The starting design is a nanobody modelled against a bacterial HicB-like antitoxin domain protein, with its three binding loops spread over a strand and a helix of the target.

Target: MHYPIIIEWGDERTATGIQIPDIPGAVTAGDTFEEAYDAAIEIAQILLQQMETHGLDIPVPTSVSEHRGNPEFSGKGWGMLTI

Starting nanobody: QVQLVESGGGLVQAGGSLRLSCAASGRRLKYAVRAWFRQAPGKEREFVAAVTWRGSTEYADSVKGRFTISRDNAKNTVFLQMNSLKPEDTAVYYCAANLSASLSGLATGVYYWGQGTQVTVSS

Predicted complex (target, then binder):
């Protein structure tokens, strides 16, 4: 599964933020990109497992192109997260 | 491992105050939403308050104006200042952490839990 991620780049004084738009509540932060990304992997795995346990449909990944026109995400960095 | 340890519970007279503390360990908790829940005997565990690492807060209606949540990010510790205590505030208070950095994560129900600390408010 390849989910798009929204990246809010930090620096030495501010945290880097990551959001997975297809997975509600999957918003993480870290002192580095790698910390935020590892946290995003962890929360995504937990949330998806919880959805399966409760008999909910797993969110179908969208593409980055589907979100690039959304003004809520304007000016953000983009990446992919593989689970 | 993630560990959350509560302290500061006890017996207090109605109208009094207590301050609860929750120390946390674990690299993932620095940016996690921190929260307090409580459970009275025979009742379901209920939300009390939450705070983000940036200081945004949310409170249950039953405690607004009386309780204040705060956090010390340097010590990875969260506090619950409880004022104007009532007998109905009697419960085991649990500190909790959600891996999400946003209050939107509260709805996921995904928490790490402390062991709880007893608060008893007598008439």
């Amino acid at each position: 599964m390849h989910y798009p991620i929204i990246i809010e780049w930090g620096d030495e004084r501010t945290a880097t933020g990551i959001q997975i738009p297809d997975i509600p509540g999957a918003v993480t932060a870290g002192d580095t990109f790698e910390e935020a990304y590892d946290a995003a992997i962890e929360i995504a795995q937990i949330l998806l497992q919880q959805m399966e346990t409760h008999g909910l449909d797993i969110p179908v990944p969208t593409s980055v192109s589907e979100h690039r026109g959304n003004p809520e995400f304007s000016g953000k960095g983009w990446g992919m997260l593989t689970i | 491992q993630v560990q959350l340890v509560e302290s500061g519970g006890g017996l207090v007279q109605a109208g009094g105050s207590l301050r609860l503390s929750c120390a946390a360990s674990g690299r993932r908790l620095k940016y996690a939403v921190r929260a307090w829940f409580r459970q009275a005997p025979g009742k379901e565990r209920e939300f009390v308050a939450a705070v983000t690492w940036r200081g945004s807060t949310e409170y249950a209606d039953s405690v607004k104006g009386r309780f204040t949540i705060s956090r010390d990010n340097a010590k990875n510790t969260v506090f619950l200042q409880m004022n104007s205590l009532k007998p109905e505030d009697t419960a085991v208070y649990y500190c909790a952490a959600n891996l999400s950095a946003s209050l939107s994560g509260l709805a996921t129900g995904v928490y790490y839990w402390g062991q709880g600390t007893q608060v008893t408010v007598s008439s």

Every structure and every change in binding described here comes from computer prediction, with nothing measured at the bench. Residues are numbered sequentially along each chain, not by an antibody scheme.

In CDR1, the binder's R27, R28 and K30 form salt bridges with the target's E35, E42 and D31, respectively. The binder's Y31 lies over target A15, A29, G30 and D31 and hydrogen-bonds to that aspartate, while W53 in CDR2 also leans on A15.

CDR3 follows the target's strand. Binder S100 hydrogen-bonds to the backbone of target G25 and V27, A101 pairs backbone to backbone with V27 and touches T28, and S102 rests against V27. Along the target's helix, binder L99 meets E42 and I43, V110 meets I46, and Y112 hydrogen-bonds to E42. Binder T108 sits against target L47, its backbone bonding to Q50.

What does R34L do, replacing a CDR1 arginine that has no lasting contact with the target? The candidate ranks higher and becomes the working design. The leucine makes no contact either, but binder R27 gains a salt bridge with target E42. The effect is presumably indirect, perhaps through how the loop settles.

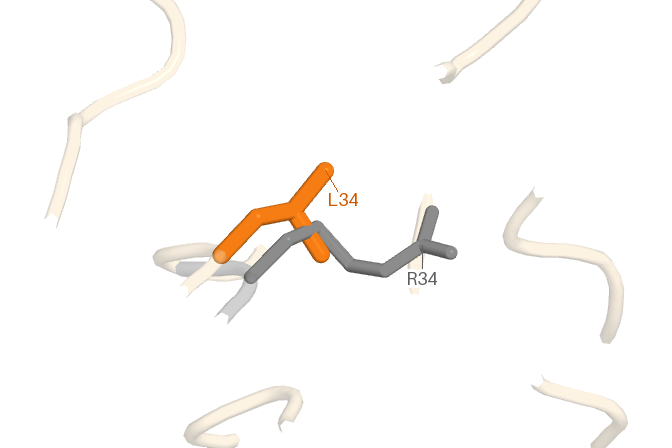
R34L, with no target residue near enough to draw; close-ups show old side chains in gray, new ones in orange and target residues in blue. These views use one predicted model apiece and draw its polar contacts as dashes; the discussion ignores those that don't recur across predictions.

How about E58Y, at a CDR2 position that also stays clear of the target? The swap is predicted to be harmless but brings no gain, so it is not kept. The tyrosine finds no partner. Binder R27 loses its bridge to target E42, which suggests that this bridge alone does not decide the ranking.

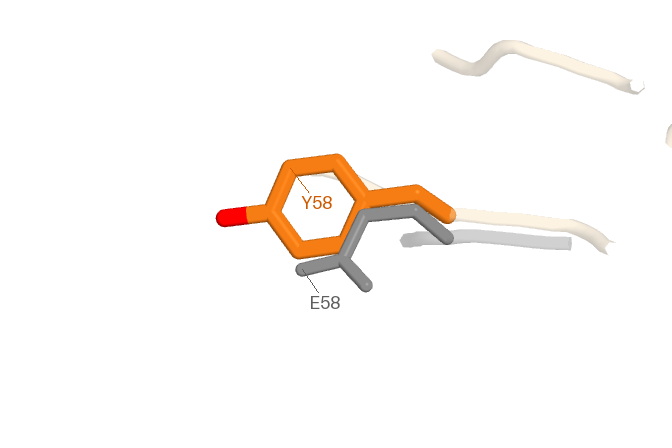
E58Y, with no target residue close enough to show.

What follows from R28P, given that this CDR1 arginine lies along target D38 and A39 and pairs with E42? Predicted affinity is lower, and the arginine stays. Proline holds none of those contacts, although binder Y112 regains a hydrogen bond to target E42. A long, positive side chain probably suits this acidic stretch of helix, and proline may also constrain the loop.

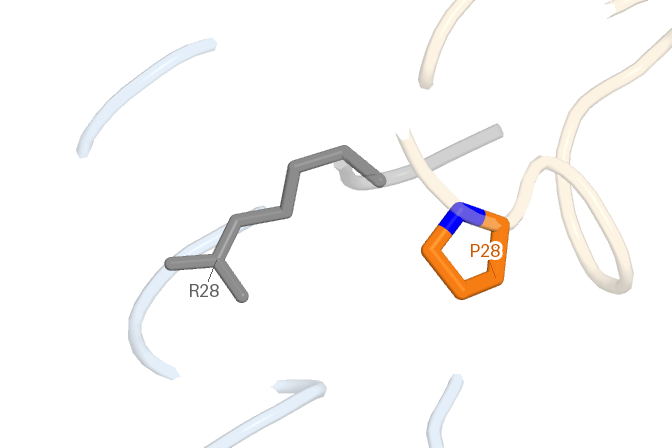
R28P, with the old binder laid onto the new pose and no target residue within drawing range.

And if K30R, S102K and S104N arrive together? In CDR1, K30 pairs with target D31; in CDR3, S102 rests on target V27 and S104 grazes G25 and V27. The candidate is a far poorer predicted binder and is dropped. R30 keeps the salt bridge and K102 still meets V27, but N104 loses touch, and binder T108 comes off target L47. Larger residues may unsettle CDR3, though no single swap can be blamed.

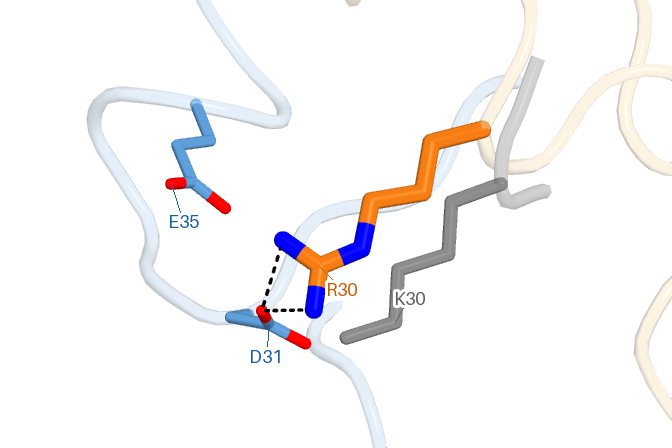
K30R beside target D31 and E35.

What about A32R, where the CDR1 alanine makes no regular contact? It outperforms the working design in silico by a wide margin and takes its place. R32 forms a salt bridge with target E42, and binder L99 gains contact with target I46. Arginine likely supplies the reach and charge that alanine lacks, joining R27 and R28 around the same glutamate.

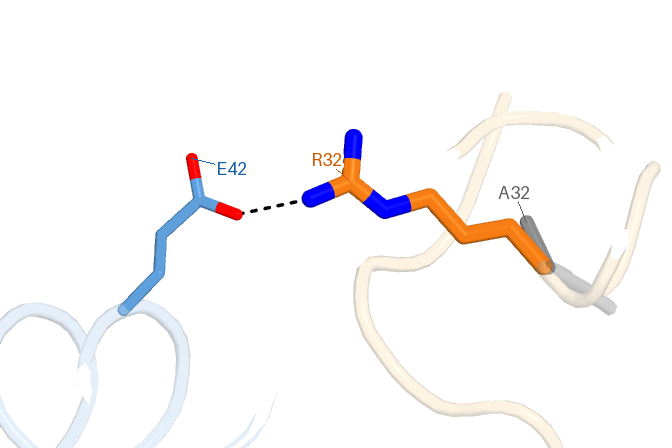
A32R with target E42.

How do L29S in CDR1 and T52D and W53Y in CDR2 fare as a set? Of the old residues, only W53 touches the target, at A15. Predicted affinity is higher, and all three swaps are carried forward. S29 and D52 remain out of contact, while Y53 covers target A29 as well as A15. The smaller ring may fit these alanines more snugly, but the credit belongs to the set. In this working design, binder R54 also pairs with target E8.

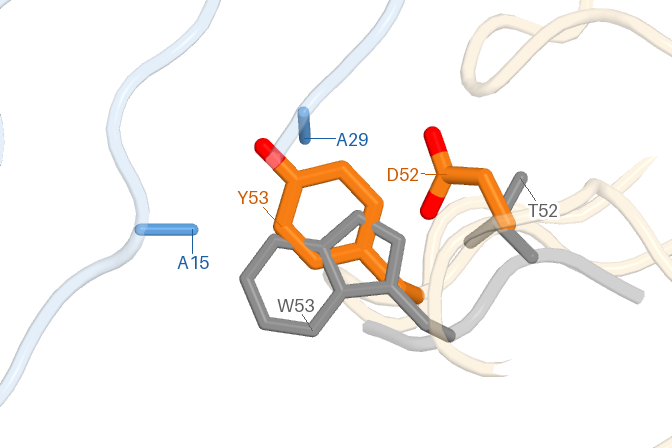
W53Y and T52D, with target A15 and A29.

What happens with R28H, Y31I and S100W? R28 bridges to target E42, Y31 covers the patch from target A29 to D31 along with A15, and S100 bonds to the backbone of target G25 and V27. The candidate ranks far lower and is set aside. Its placement is too uncertain for new contacts to be read. Changing a charge, an aromatic ring and a small hydrogen-bonding group at once plausibly removes too much support.

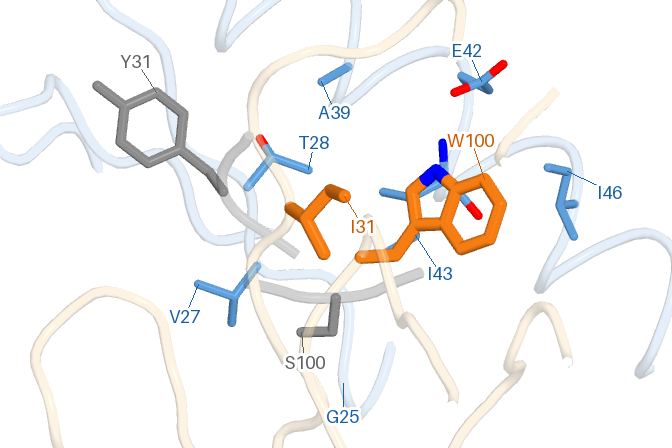
S100W and Y31I, laid onto the earlier design's pose, with target G25, V27, T28, A39, E42, I43 and I46.

Where do Y31N, A101E and V110T lead? Y31 covers the patch around target A29, A101 sits against target V27 and T28 with a backbone bond to V27, and V110 now only brushes target I46, L47 and Q50. The combination is predicted to be very harmful and is discarded. No reliable arrangement emerges. Asparagine offers less surface than tyrosine, and glutamate brings negative charge toward an acidic target, but both explanations are conjecture.

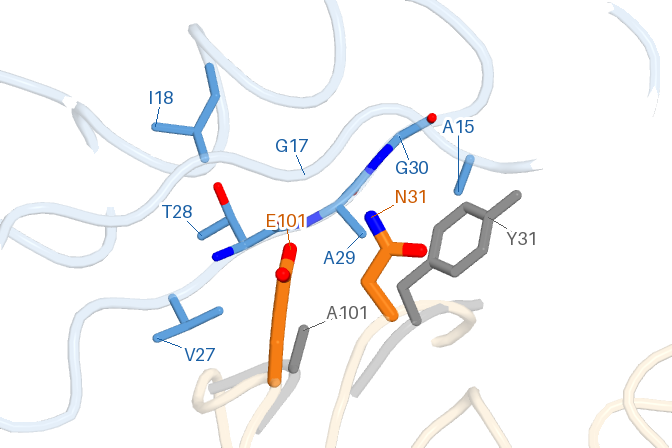
Y31N and A101E, laid onto the earlier design's pose, with target A15, G17, I18 and V27 through G30.

What does R32I make of the CDR1 position that pairs with target E42? It underperforms in silico, so R32 remains. Isoleucine forms no lasting contact, although binder V110 settles against target L47. With both alanine and isoleucine trailing arginine, the benefit here seems to come from a long, charged side chain, which hydrophobic bulk does not replace.

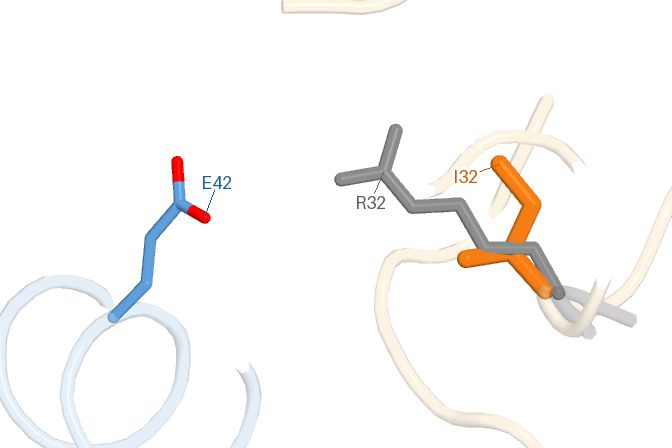
R32I with target E42.

Suppose Y53M, R54K and S100R are combined: what then? Y53 lies on target A15 and A29, R54 pairs with target E8, and S100 bonds to the target's backbone. Predicted affinity falls steeply, and the working design stands. The model cannot place this candidate with confidence. Lysine preserves the charge at 54, so the lost ring or crowding at 100 may matter more, though the swaps are not separated.

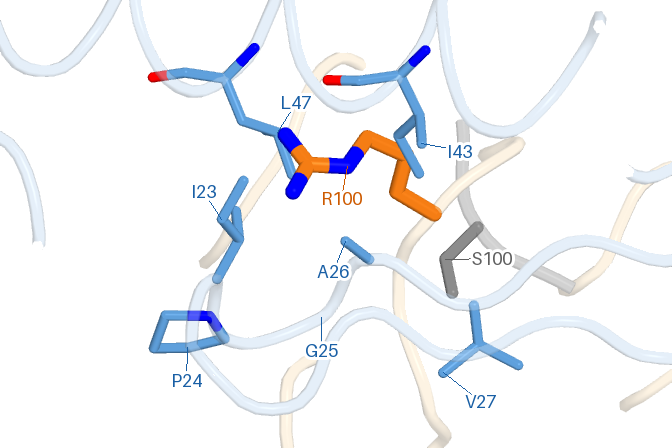
S100R, laid onto the earlier design's pose, with target I23 through V27, I43 and L47.

How does the design respond to R54Q, S104R and T108I? R54 bridges to target E8, S104 skims target G25 and V27, and T108 rests on target L47. This candidate ranks much lower and is not adopted. Q54 loses the bridge, I108 keeps L47, and R104 gains a hydrogen bond to target Q19 and a salt bridge with E72. New polar contacts evidently need not mean a better prediction; these may not repay the loss at E8.

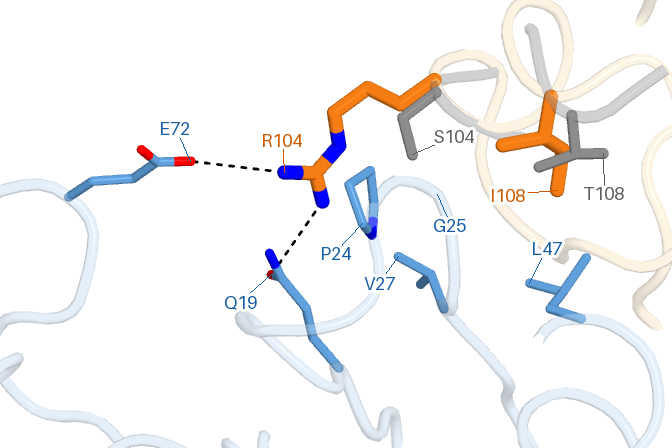
T108I and S104R, with target Q19, P24, G25, V27, L47 and E72.

What does R28P do now that R32 is present, with R28 still lying along target D38 and A39 and pairing with E42? It is again a poorer predicted binder and is left behind. As before, proline makes no lasting contact and binder Y112 bonds to target E42. R32 apparently does not make R28 redundant.

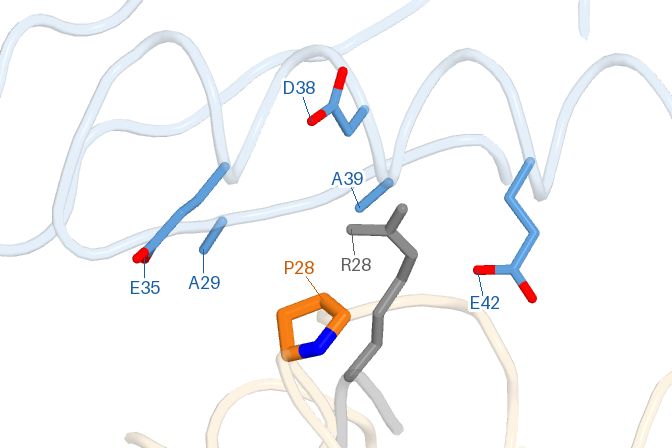
R28P with target A29, E35, D38, A39 and E42.

What of R28K, Y31K and A101P? These replace the arginine on the target's helix, the tyrosine over target A29 to D31, and the alanine whose backbone pairs with target V27. The candidate badly underperforms in silico and is dropped, with no trustworthy pose to inspect. Proline lacks the backbone NH used in strand pairing, which could matter at 101, but so could the missing ring at 31.

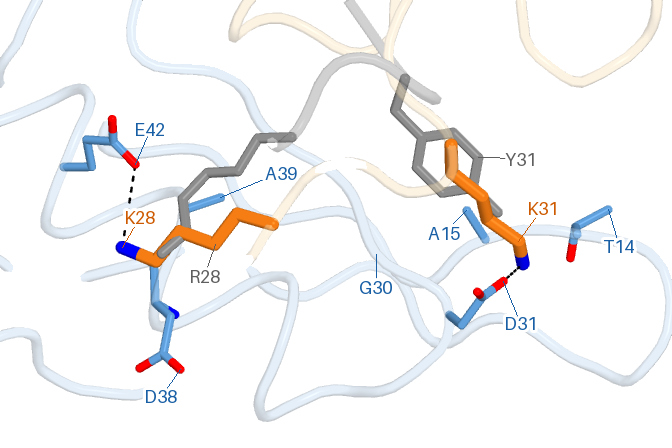
Y31K and R28K, with target T14, A15, G30, D31, D38, A39 and E42.

How do R54H, S102W and V110N play out? R54 pairs with target E8, S102 meets target V27, and V110 lightly touches the target's helix. Together they are predicted to be very harmful, and none is kept. H54 loses E8, W102 reaches target G17 as well as V27, and N110 grazes target L47 and Q50. Elsewhere, binder R32 loses target E42, Y53 loses A29, and S100 loses its bond to V27. Such scattered losses suggest that the whole binder shifts.

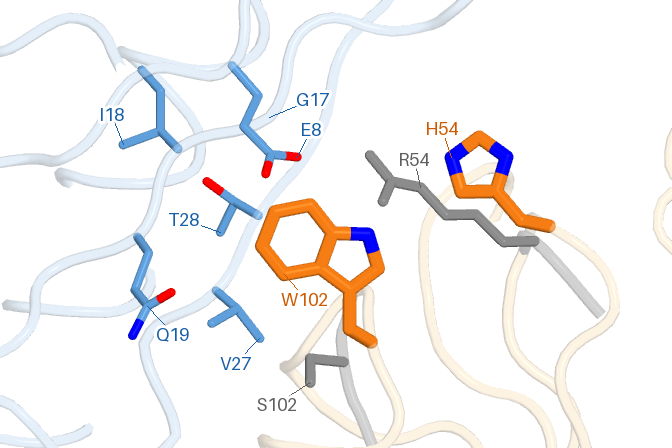
S102W and R54H, with target E8, G17, I18, Q19, V27 and T28.

What comes of S102M, S104L and V110W, all in CDR3? S102 rests on target V27, S104 skims G25 and V27, and V110 brushes the target's I46, L47 and Q50. Predicted affinity is much lower, so the working design is unchanged. M102 keeps V27, but L104 and W110 find no stable partner, and binder R32 loses target E42. The added hydrophobic bulk seems to disturb the fit without finding a pocket.

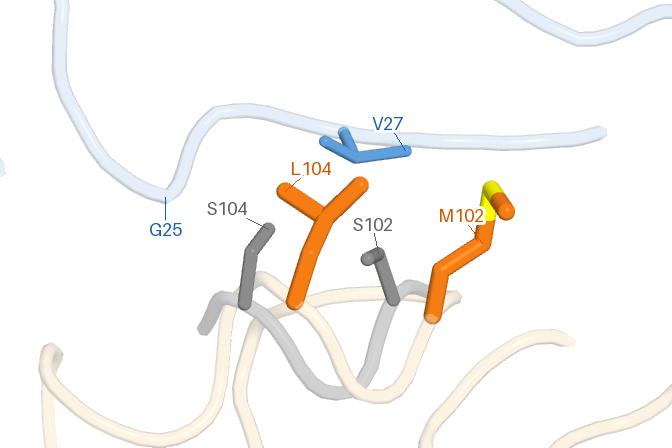
S102M and S104L, with target G25 and V27.

What is the effect of S100G alone, at the serine that bonds to the backbone of target G25 and V27? The candidate ranks lower, and serine is retained. Glycine only grazes target G25, V27 and I43. Binder L99 gains target L47, but R32 loses E42. The serine's hydroxyl probably pins CDR3 to the target, and glycine's flexibility may loosen it further.

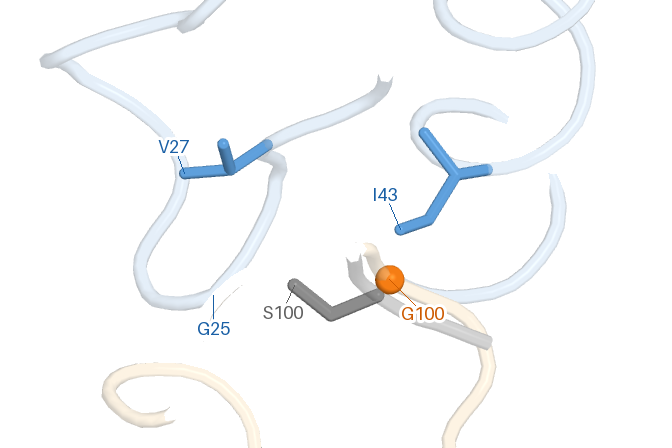
S100G with target G25, V27 and I43.

And A101M, where the alanine lies against target V27 and T28 and pairs with the V27 backbone? It is a poorer predicted binder and is not carried forward. Methionine keeps those contacts and extends to target A29. However, binder Y53 loses target A15 and A29, and Y31 no longer presses against D31. The longer side chain likely competes for space that the tyrosines use.

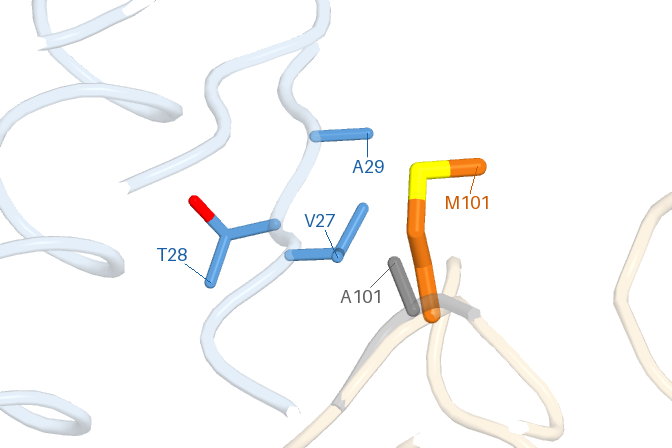
A101M with target V27, T28 and A29.

What do R54Y, L99F and S104G bring? R54 pairs with target E8, L99 nestles against target I43 and I46, and S104 is at the fringe of target G25 and V27. The candidate falls far behind in silico and is discarded. Its binding position is unresolved, so the contacts offer no explanation. The lost charge and a bulkier ring against the helix are both possible causes.

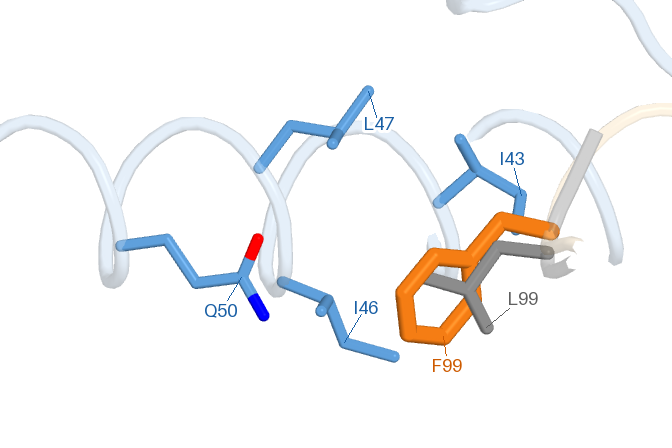
L99F with target I43, I46, L47 and Q50.

What does G105Y do to a CDR3 glycine that just grazes target G25? The swap is predicted to be harmful, and glycine stays. The tyrosine lies against target P24 and G25, while binder L99 gains target L47 and S100 moves against G25. But binder R32 loses target E42, S100 loses its bond to V27, and T108 leaves L47. Making room for the ring appears to cost more than its contacts return.

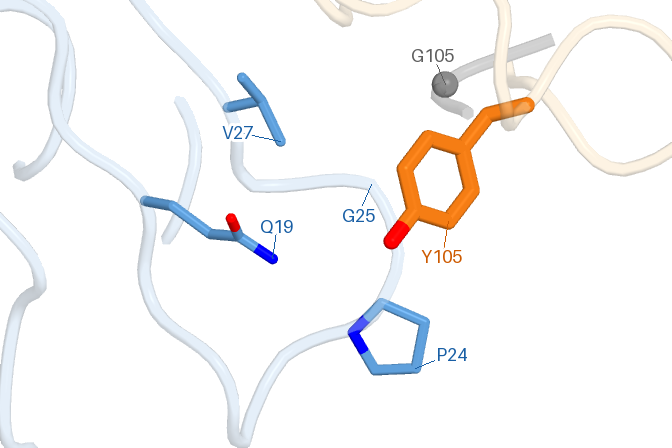
G105Y with target Q19, P24, G25 and V27.

The best design overall carries L29S, A32R, R34L, T52D and W53Y. It ranks far higher than the start, and its interface is predicted with confidence.

Final nanobody: QVQLVESGGGLVQAGGSLRLSCAASGRRSKYRVLAWFRQAPGKEREFVAAVDYRGSTEYADSVKGRFTISRDNAKNTVFLQMNSLKPEDTAVYYCAANLSASLSGLATGVYYWGQGTQVTVSS

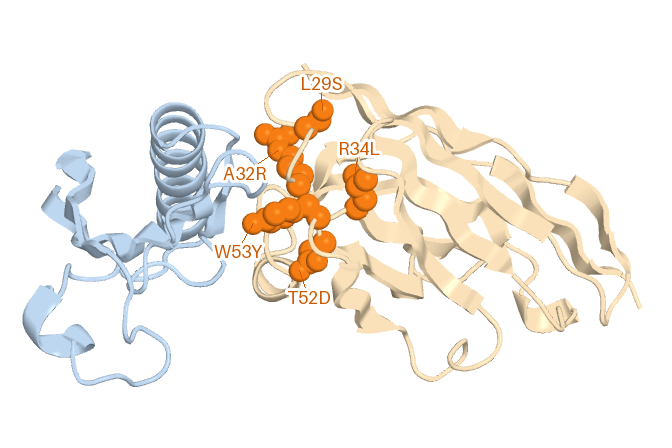
The final complex, with the target pale blue, the binder pale orange and side chains that differ from the start as orange spheres.

So what does this target want from a binder? The predictions favor long, positive side chains facing its acidic residues: binder R27, R28 and R32 around target E42, K30 at D31, and R54 at E8. Single swaps support R28 and R32 directly, whereas R54 changes only alongside other residues. Over the small side chains near target A15 and A29, the models favor aromatic rings, as in binder Y31 and Y53, though that evidence also comes from combinations. Away from the contacts, leucine is preferred to arginine at binder position 34.

Along the target's strand, the predictions favor a compact CDR3, with S100 bonding to the target backbone, A101 pairing with it, and S102 and G105 staying small. Binder L99 and T108 supply modest nonpolar surfaces for target I43, I46 and L47. They argue against proline at binder position 28, giving up the charge at 32 or the hydroxyl at 100, and adding bulk to CDR3, where new contacts repeatedly come with losses elsewhere in the interface.